# Mutating an antibody against a bacterial GIY-YIG protein

The target is a bacterial GIY-YIG domain-containing protein.

Target sequence: MNYVYILMCSDNKTYIGCTDDLKERIDRHNKGSVPATKDRLPVKLISYFAFLNKYTAFNFEKYLKSGSGRAFLKKHDIII

Starting antibody Fv, numbered sequentially along each chain: VH: QITLKESGPTLVKPTQTLTLTCTFSGFSLSTIGVAVSWIRQPPGKALEWLASIFSKDNKEYNPSLKSRLTVTKDTSKNQVVLTMTNMDPVDTATYYCARTIGGILDYWGQGTLVTVSS VL: DIQMTQSPSSLSTSVGDRVTITCRASQDILDFLAWYQQKPGKAPKLLIYRASKLQSGVASRFSGSGSGTDFTFTISSLQPEDVATYFCQQYFFLLYTFGQGTKLEIK

The two are predicted to dock like this:
């Protein structure tokens, strides 16, 4: 199973990532072991999406990081 | 050797402000991912998380108590200070500080009992 | 807010018995659950994190299992020094919340 996940960070901005082990990845974020979020603790998981196909997950992560992806998240009240 | 110790008044009158200091050693609050949390335990009751302060001075408060709580730090002294306003007899509890990493409380102070009564 | 419901509230068993304590979360917390031991008059001590991972220096008779909303803490063979209150804690959501505790006594 492959996950695309969204964190709310302490700076009130989101982080979007992709992983095949969601629990371990969230634990690394919480411990300050992920460079992109280490200075933005605490973080809060606000949504995740599960995919059987890893390439589908990678493409969805890429989409969510784009302008249209961010608009999608706002439209559906996933982010503010 | 990681240690934490709570200090402050043990008796407070209703409406007064409580100020507690957590003094710790064996770790630094400048280490990324490290926080210090305040937790209280009324006699015979469950633990209640109050506040956490992180290495980047980010702070989180229990929403039900947020208007009454302030947490600050002095990294050079290895201290974290909790202030709680408008104390009431229901706030009588043992107050703990604890090191927090990844959301778990791996080292705790011995606690200090604070009694709120007239 | 995530409520943690712990059962039983108290338990009295014999040395050598298997002890089982449960904790239920009001929402899915994945495996972000910790177990603490609090001996009378002392601060809590972390035993288990991530539902099943044993903290360094903790005896192997302690174990945990579960994921989602239902979690179990087990002492495989109760020892006299295990008399304590045991608490679960969720740390998946920022408002960390604790179970009410299970007081463990020896008959």

Every structure and outcome here is a computed prediction rather than a laboratory measurement.

## Round 1: Light-chain R50Y

Light-chain Arg50, in CDR-L2, rests against target Lys23 and forms salt bridges with Glu24 and Asp27 on the same helix. Is tyrosine likely to improve, impair or maintain binding?

Result: Predicted to impair it severely. The antibody has no convincing placement, probably because neutral tyrosine cannot replace those salt bridges.

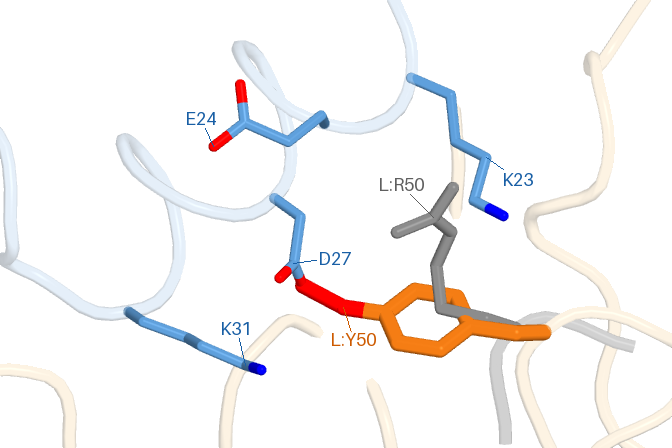
Light-chain R50Y, with the old side chain gray, the new one orange, and target Lys23, Glu24, Asp27 and Lys31 blue. In every panel, a dashed line is a polar contact in that particular model; the text follows the consensus of the predictions, so the two can differ.

## Round 2: Heavy-chain F54L

Heavy-chain Phe54, in CDR-H2, lies against Leu41 and Pro42 in a target loop. Does leucine weaken or strengthen binding?

Result: It greatly weakens predicted binding, leaving the antibody's position uncertain. Leucine is also hydrophobic, so this patch seems to need a broad, flat ring.

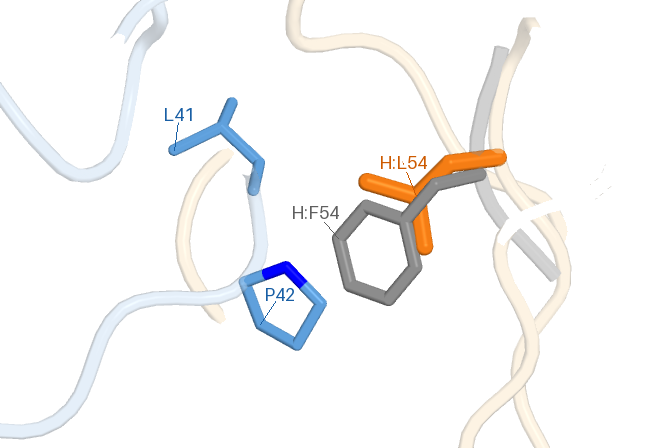
Heavy-chain F54L, overlaid on the earlier pose, with target Leu41 and Pro42.

## Round 3: Heavy-chain N58R and light-chain L30I

Heavy-chain Asn58, in CDR-H2, hydrogen-bonds to target Ser10 and the backbone of Leu41. Light-chain Leu30, in CDR-L1, touches target Lys23. Would arginine and isoleucine, respectively, be a gain or a loss?

Result: A large predicted loss, with no reliable binding geometry. Arginine may be too long to reproduce asparagine's hydrogen bonds, though either mutation could be responsible.

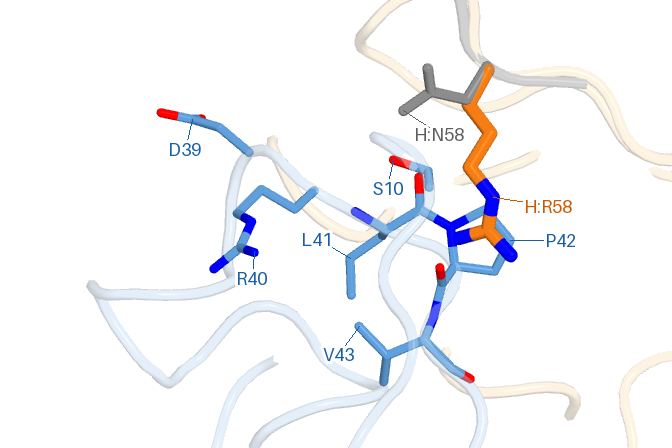
Heavy-chain N58R, overlaid on the earlier pose, with target Ser10 and Asp39 through Val43.

## Round 4: Light-chain F32Y

Light-chain Phe32, in CDR-L1, sits against Lys23, Ile26 and Asp27 of the target helix. Should we expect tyrosine to improve, impair or maintain binding?

Result: Expected to impair it badly. No trustworthy complex emerges. Tyrosine adds only a hydroxyl, which may lack room or a hydrogen-bond partner against the helix.

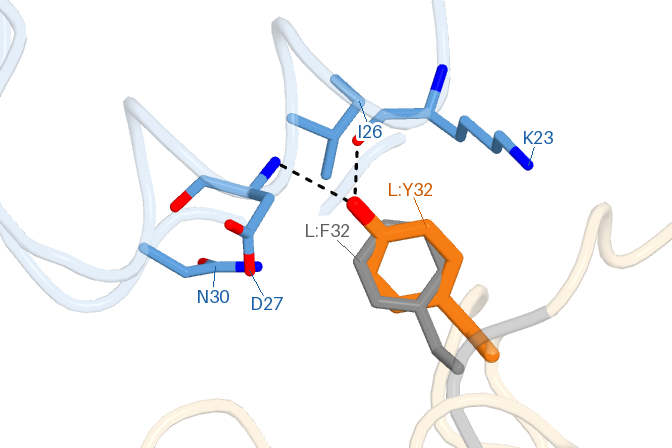
Light-chain F32Y with target Lys23, Ile26, Asp27 and Asn30.

## Round 5: Heavy-chain G102S

Heavy-chain Gly102, in CDR-H3, just grazes target Asn30 and Lys31. Does serine weaken or strengthen binding?

Result: It sharply weakens modelled binding, and the interface becomes uncertain. Even a small side chain may crowd the helix, or the loop may need a backbone shape that favors glycine.

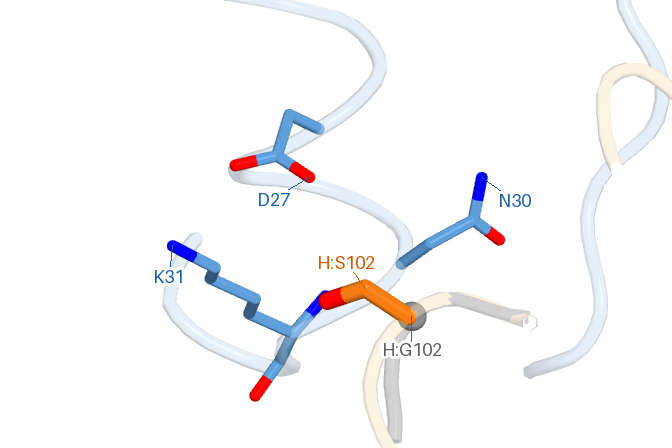
Heavy-chain G102S with target Asp27, Asn30 and Lys31.

## Round 6: Heavy-chain I101E and G103R

In CDR-H3, heavy-chain Ile101 brushes target Lys31, while heavy-chain Gly103 has no consistent target partner. Would glutamate at 101 and arginine at 103 be a gain or a loss?

Result: A predicted gain, and both mutations join the best design so far. Arg103 reaches target Asn30, Glu101 makes no lasting target contact, and light-chain Phe32 loses touch with target Asp27. Arginine's reach may explain the benefit, but neither mutation is tested alone.

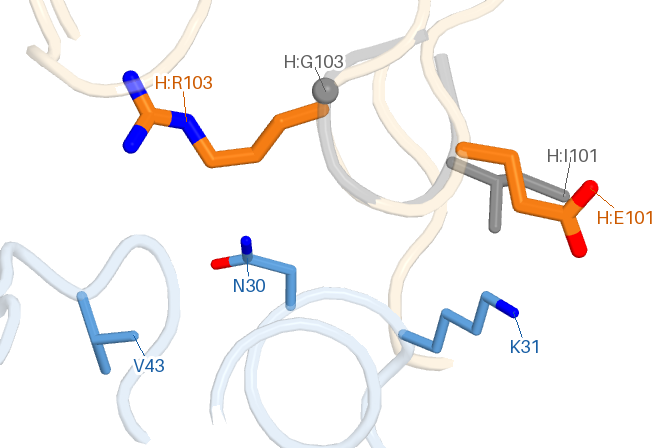
Heavy-chain I101E and G103R with target Asn30, Lys31 and Val43.

## Round 7: Light-chain F92Y

Light-chain Phe92, in CDR-L3, leans on Leu45 in a target strand. Is tyrosine likely to improve, impair or maintain binding?

Result: Predicted to impair it, so phenylalanine stays. Tyr92 still meets target Leu45, and the contacts alone don't explain the drop. A hydroxyl may be costly beside this nonpolar side chain.

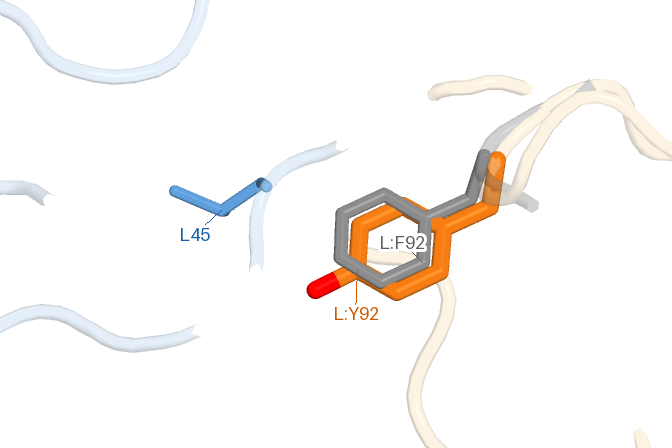
Light-chain F92Y with target Leu45.

## Round 8: Heavy-chain F54L and N58R

Heavy-chain Phe54 covers target Leu41 and Pro42, while heavy-chain Asn58 hydrogen-bonds to target Ser10 and Leu41. With the new CDR-H3 in place, does pairing leucine at 54 with arginine at 58 weaken or strengthen binding?

Result: It weakens predicted binding drastically, with no dependable placement. The revised CDR-H3 apparently cannot compensate for giving up both the ring and the short polar side chain.

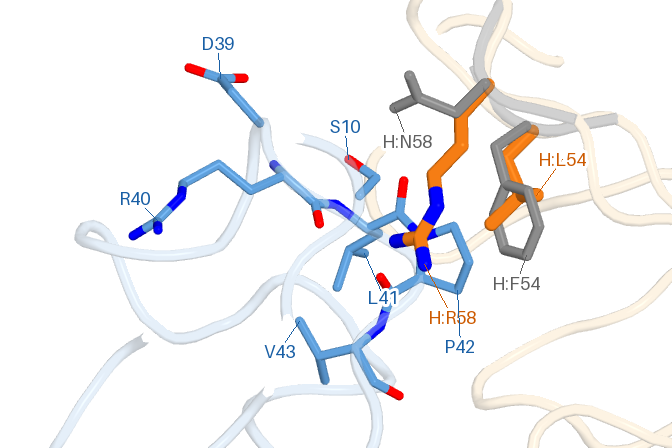
Heavy-chain F54L and N58R, overlaid on the earlier pose, with target Ser10 and Asp39 through Val43.

## Round 9: Heavy-chain G102H

Heavy-chain Gly102, now between glutamate and arginine, still skims target Asn30 and Lys31. Would histidine be a gain or a loss?

Result: A large predicted loss, leaving the complex unresolved. Small serine and bulky histidine both fare poorly, suggesting that this position has little tolerance for a side chain.

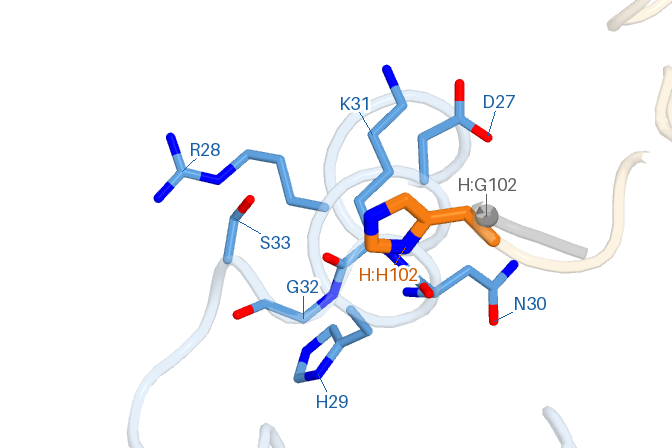
Heavy-chain G102H, overlaid on the earlier pose, with target Asp27 through Ser33.

## Round 10: Heavy-chain F54Y

Heavy-chain Phe54 presses its ring against target Leu41 and Pro42. Should we expect tyrosine to improve, impair or maintain binding?

Result: Expected to improve it, and the mutation is carried forward. Tyr54 touches the same residues, so no new contact explains the gain. It plausibly preserves the ring's fit against proline while offering its hydroxyl to water.

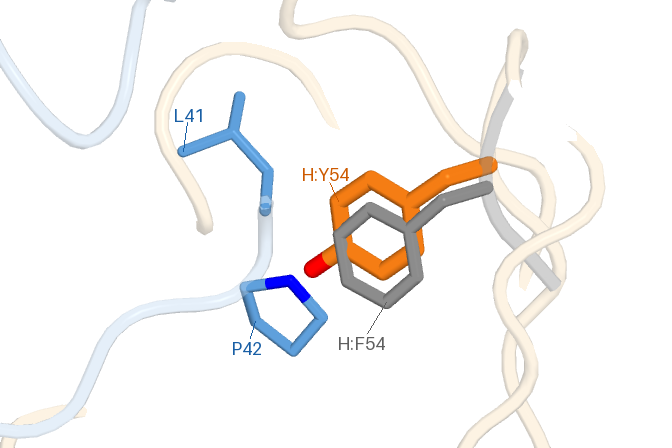
Heavy-chain F54Y with target Leu41 and Pro42.

## Round 11: Light-chain R50I

Light-chain Arg50 still touches target Lys23 and pairs with Glu24 and Asp27. Does isoleucine weaken or strengthen binding?

Result: It greatly weakens computed binding, and no clear docking arrangement remains. Like tyrosine, isoleucine is uncharged, which supports the idea that this acidic patch needs a positive partner.

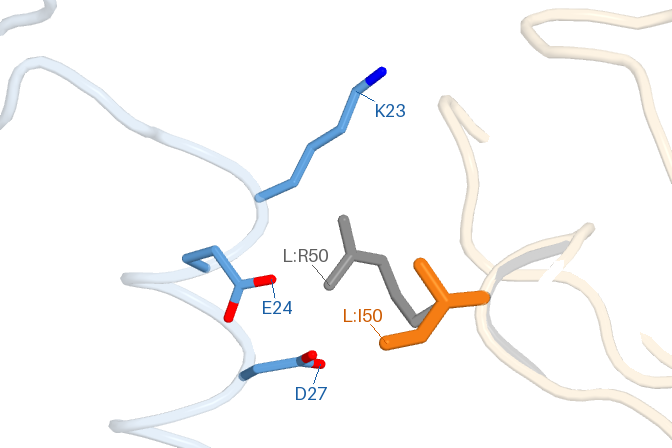
Light-chain R50I, overlaid on the earlier pose, with target Lys23, Glu24 and Asp27.

## Round 12: Heavy-chain I32A

In the best design so far, heavy-chain Ile32 of CDR-H1 contacts target loop residues Gly32 and Lys38. Would trimming it to alanine be a gain or a loss?

Result: A predicted gain, and alanine is kept. It retains target Lys38 but loses Gly32, and heavy-chain Lys56 loses its salt bridge to target Asp39. These losses don't explain an improvement, though a smaller side chain might let the loops settle more comfortably.

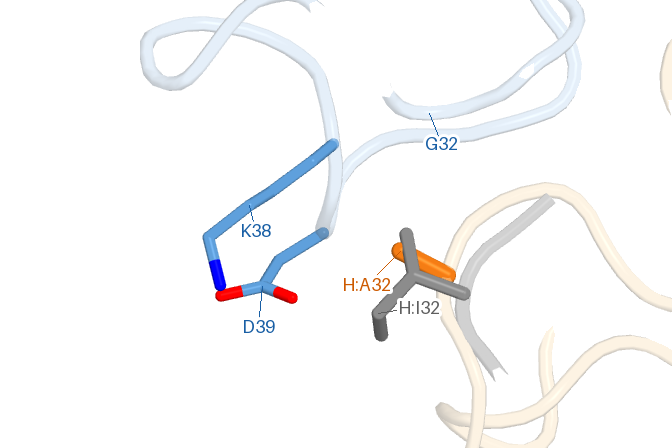
Heavy-chain I32A with target Gly32, Lys38 and Asp39.

## Round 13: Heavy-chain K56E

Heavy-chain Lys56, in CDR-H2, still lies against target Asp39. Is glutamate likely to improve, impair or maintain binding?

Result: Predicted to impair it severely. The antibody docks differently, with Glu56 hydrogen-bonding to the side chain and backbone of target Ser68. Repulsion from target Asp39 probably disfavors the original arrangement.

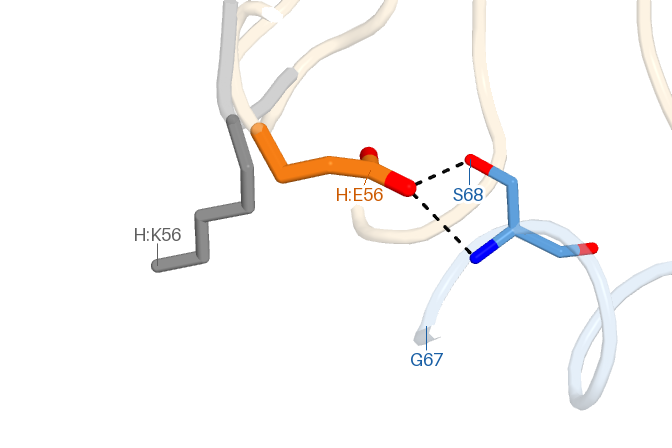
Heavy-chain K56E with target Gly67 and Ser68, the earlier antibody overlaid on the variant's pose.

## Round 14: Heavy-chain Y54F and light-chain L30I

Heavy-chain Tyr54 meets target Leu41 and Pro42, and light-chain Leu30 meets target Lys23. Does changing them to phenylalanine and isoleucine, respectively, weaken or strengthen binding?

Result: It sharply weakens predicted binding. Both positions keep their partners, but light-chain Phe32 loses contact with target Lys23. Undoing round 10 probably contributes, and isoleucine's branching near the backbone may disturb CDR-L1, but their shares cannot be separated.

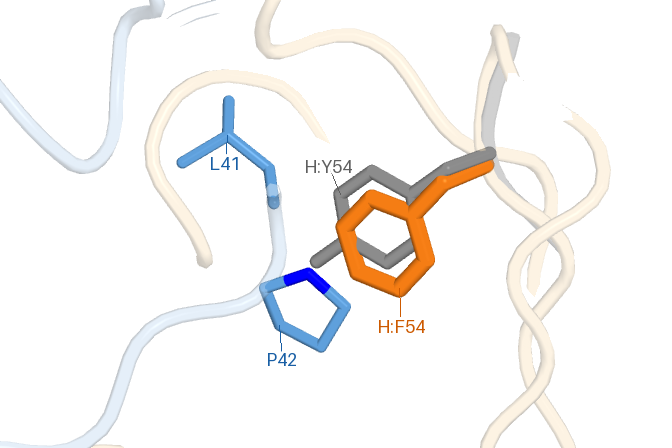
Heavy-chain Y54F with target Leu41 and Pro42.

## Round 15: Light-chain R50D and L94F

Light-chain Arg50 bridges to target Glu24 and Asp27 beside Lys23. Light-chain Leu94, in CDR-L3, touches target Pro42 and Lys44. Would aspartate at 50 and phenylalanine at 94 be a gain or a loss?

Result: A large predicted loss. Asp50 forms a salt bridge with target Lys23 but sits near the like charge of Asp27, while Phe94 keeps only target Lys44. Losing arginine's charge is a likely cause, consistent with rounds 1 and 11, although L94F may contribute.

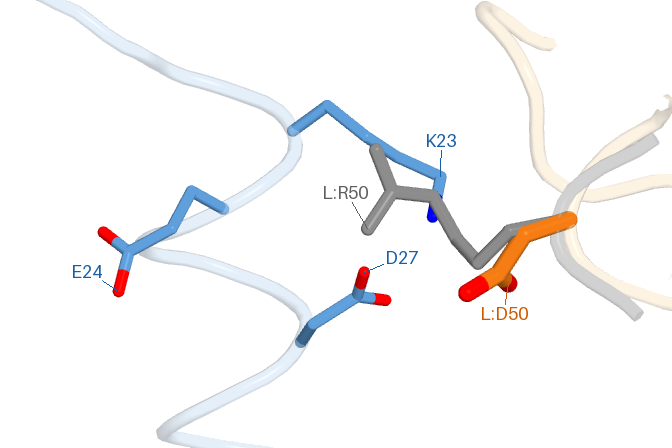
Light-chain R50D with target Lys23, Glu24 and Asp27.

## The resulting design

The best design overall carries heavy-chain I32A, F54Y, I101E and G103R, with the light chain unchanged. Its interface is modelled with confidence, and its predicted binding is far better than the starting antibody's.

Final sequence: VH: QITLKESGPTLVKPTQTLTLTCTFSGFSLSTAGVAVSWIRQPPGKALEWLASIYSKDNKEYNPSLKSRLTVTKDTSKNQVVLTMTNMDPVDTATYYCARTEGRILDYWGQGTLVTVSS VL: DIQMTQSPSSLSTSVGDRVTITCRASQDILDFLAWYQQKPGKAPKLLIYRASKLQSGVASRFSGSGSGTDFTFTISSLQPEDVATYFCQQYFFLLYTFGQGTKLEIK

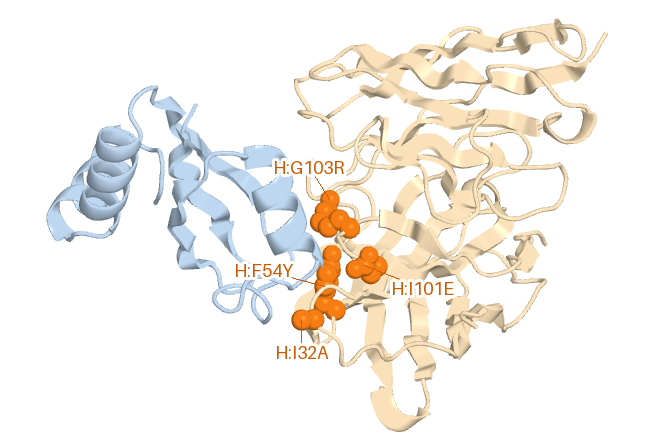
The final complex, with the target pale blue, the antibody pale orange, and side chains that differ from the start as orange spheres.

## What this target wants from a binder

Along the target helix, the predictions favor arginine at light-chain 50, facing target Glu24 and Asp27, and phenylalanine at light-chain 32, against target Lys23 and Ile26. In the heavy chain, they favor keeping Gly102, flanked by the Glu101 and Arg103 pair.

Along the target loop from Lys38 to Pro42, they favor a small residue at heavy-chain 32, an aromatic ring at 54 (preferably tyrosine) and lysine over glutamate at 56. The hydrogen bonds of heavy-chain Asn58 also look worth keeping, though it changes only in paired mutations.

The predictions argue against removing the positive charge at light-chain 50, adding a side chain at heavy-chain 102, or placing an acid beside target Asp39. Tyrosine needs judging site by site: its hydroxyl is favored at heavy-chain 54, but best avoided at light-chain 32 and 92, where the rings meet target Ile26 and Leu45.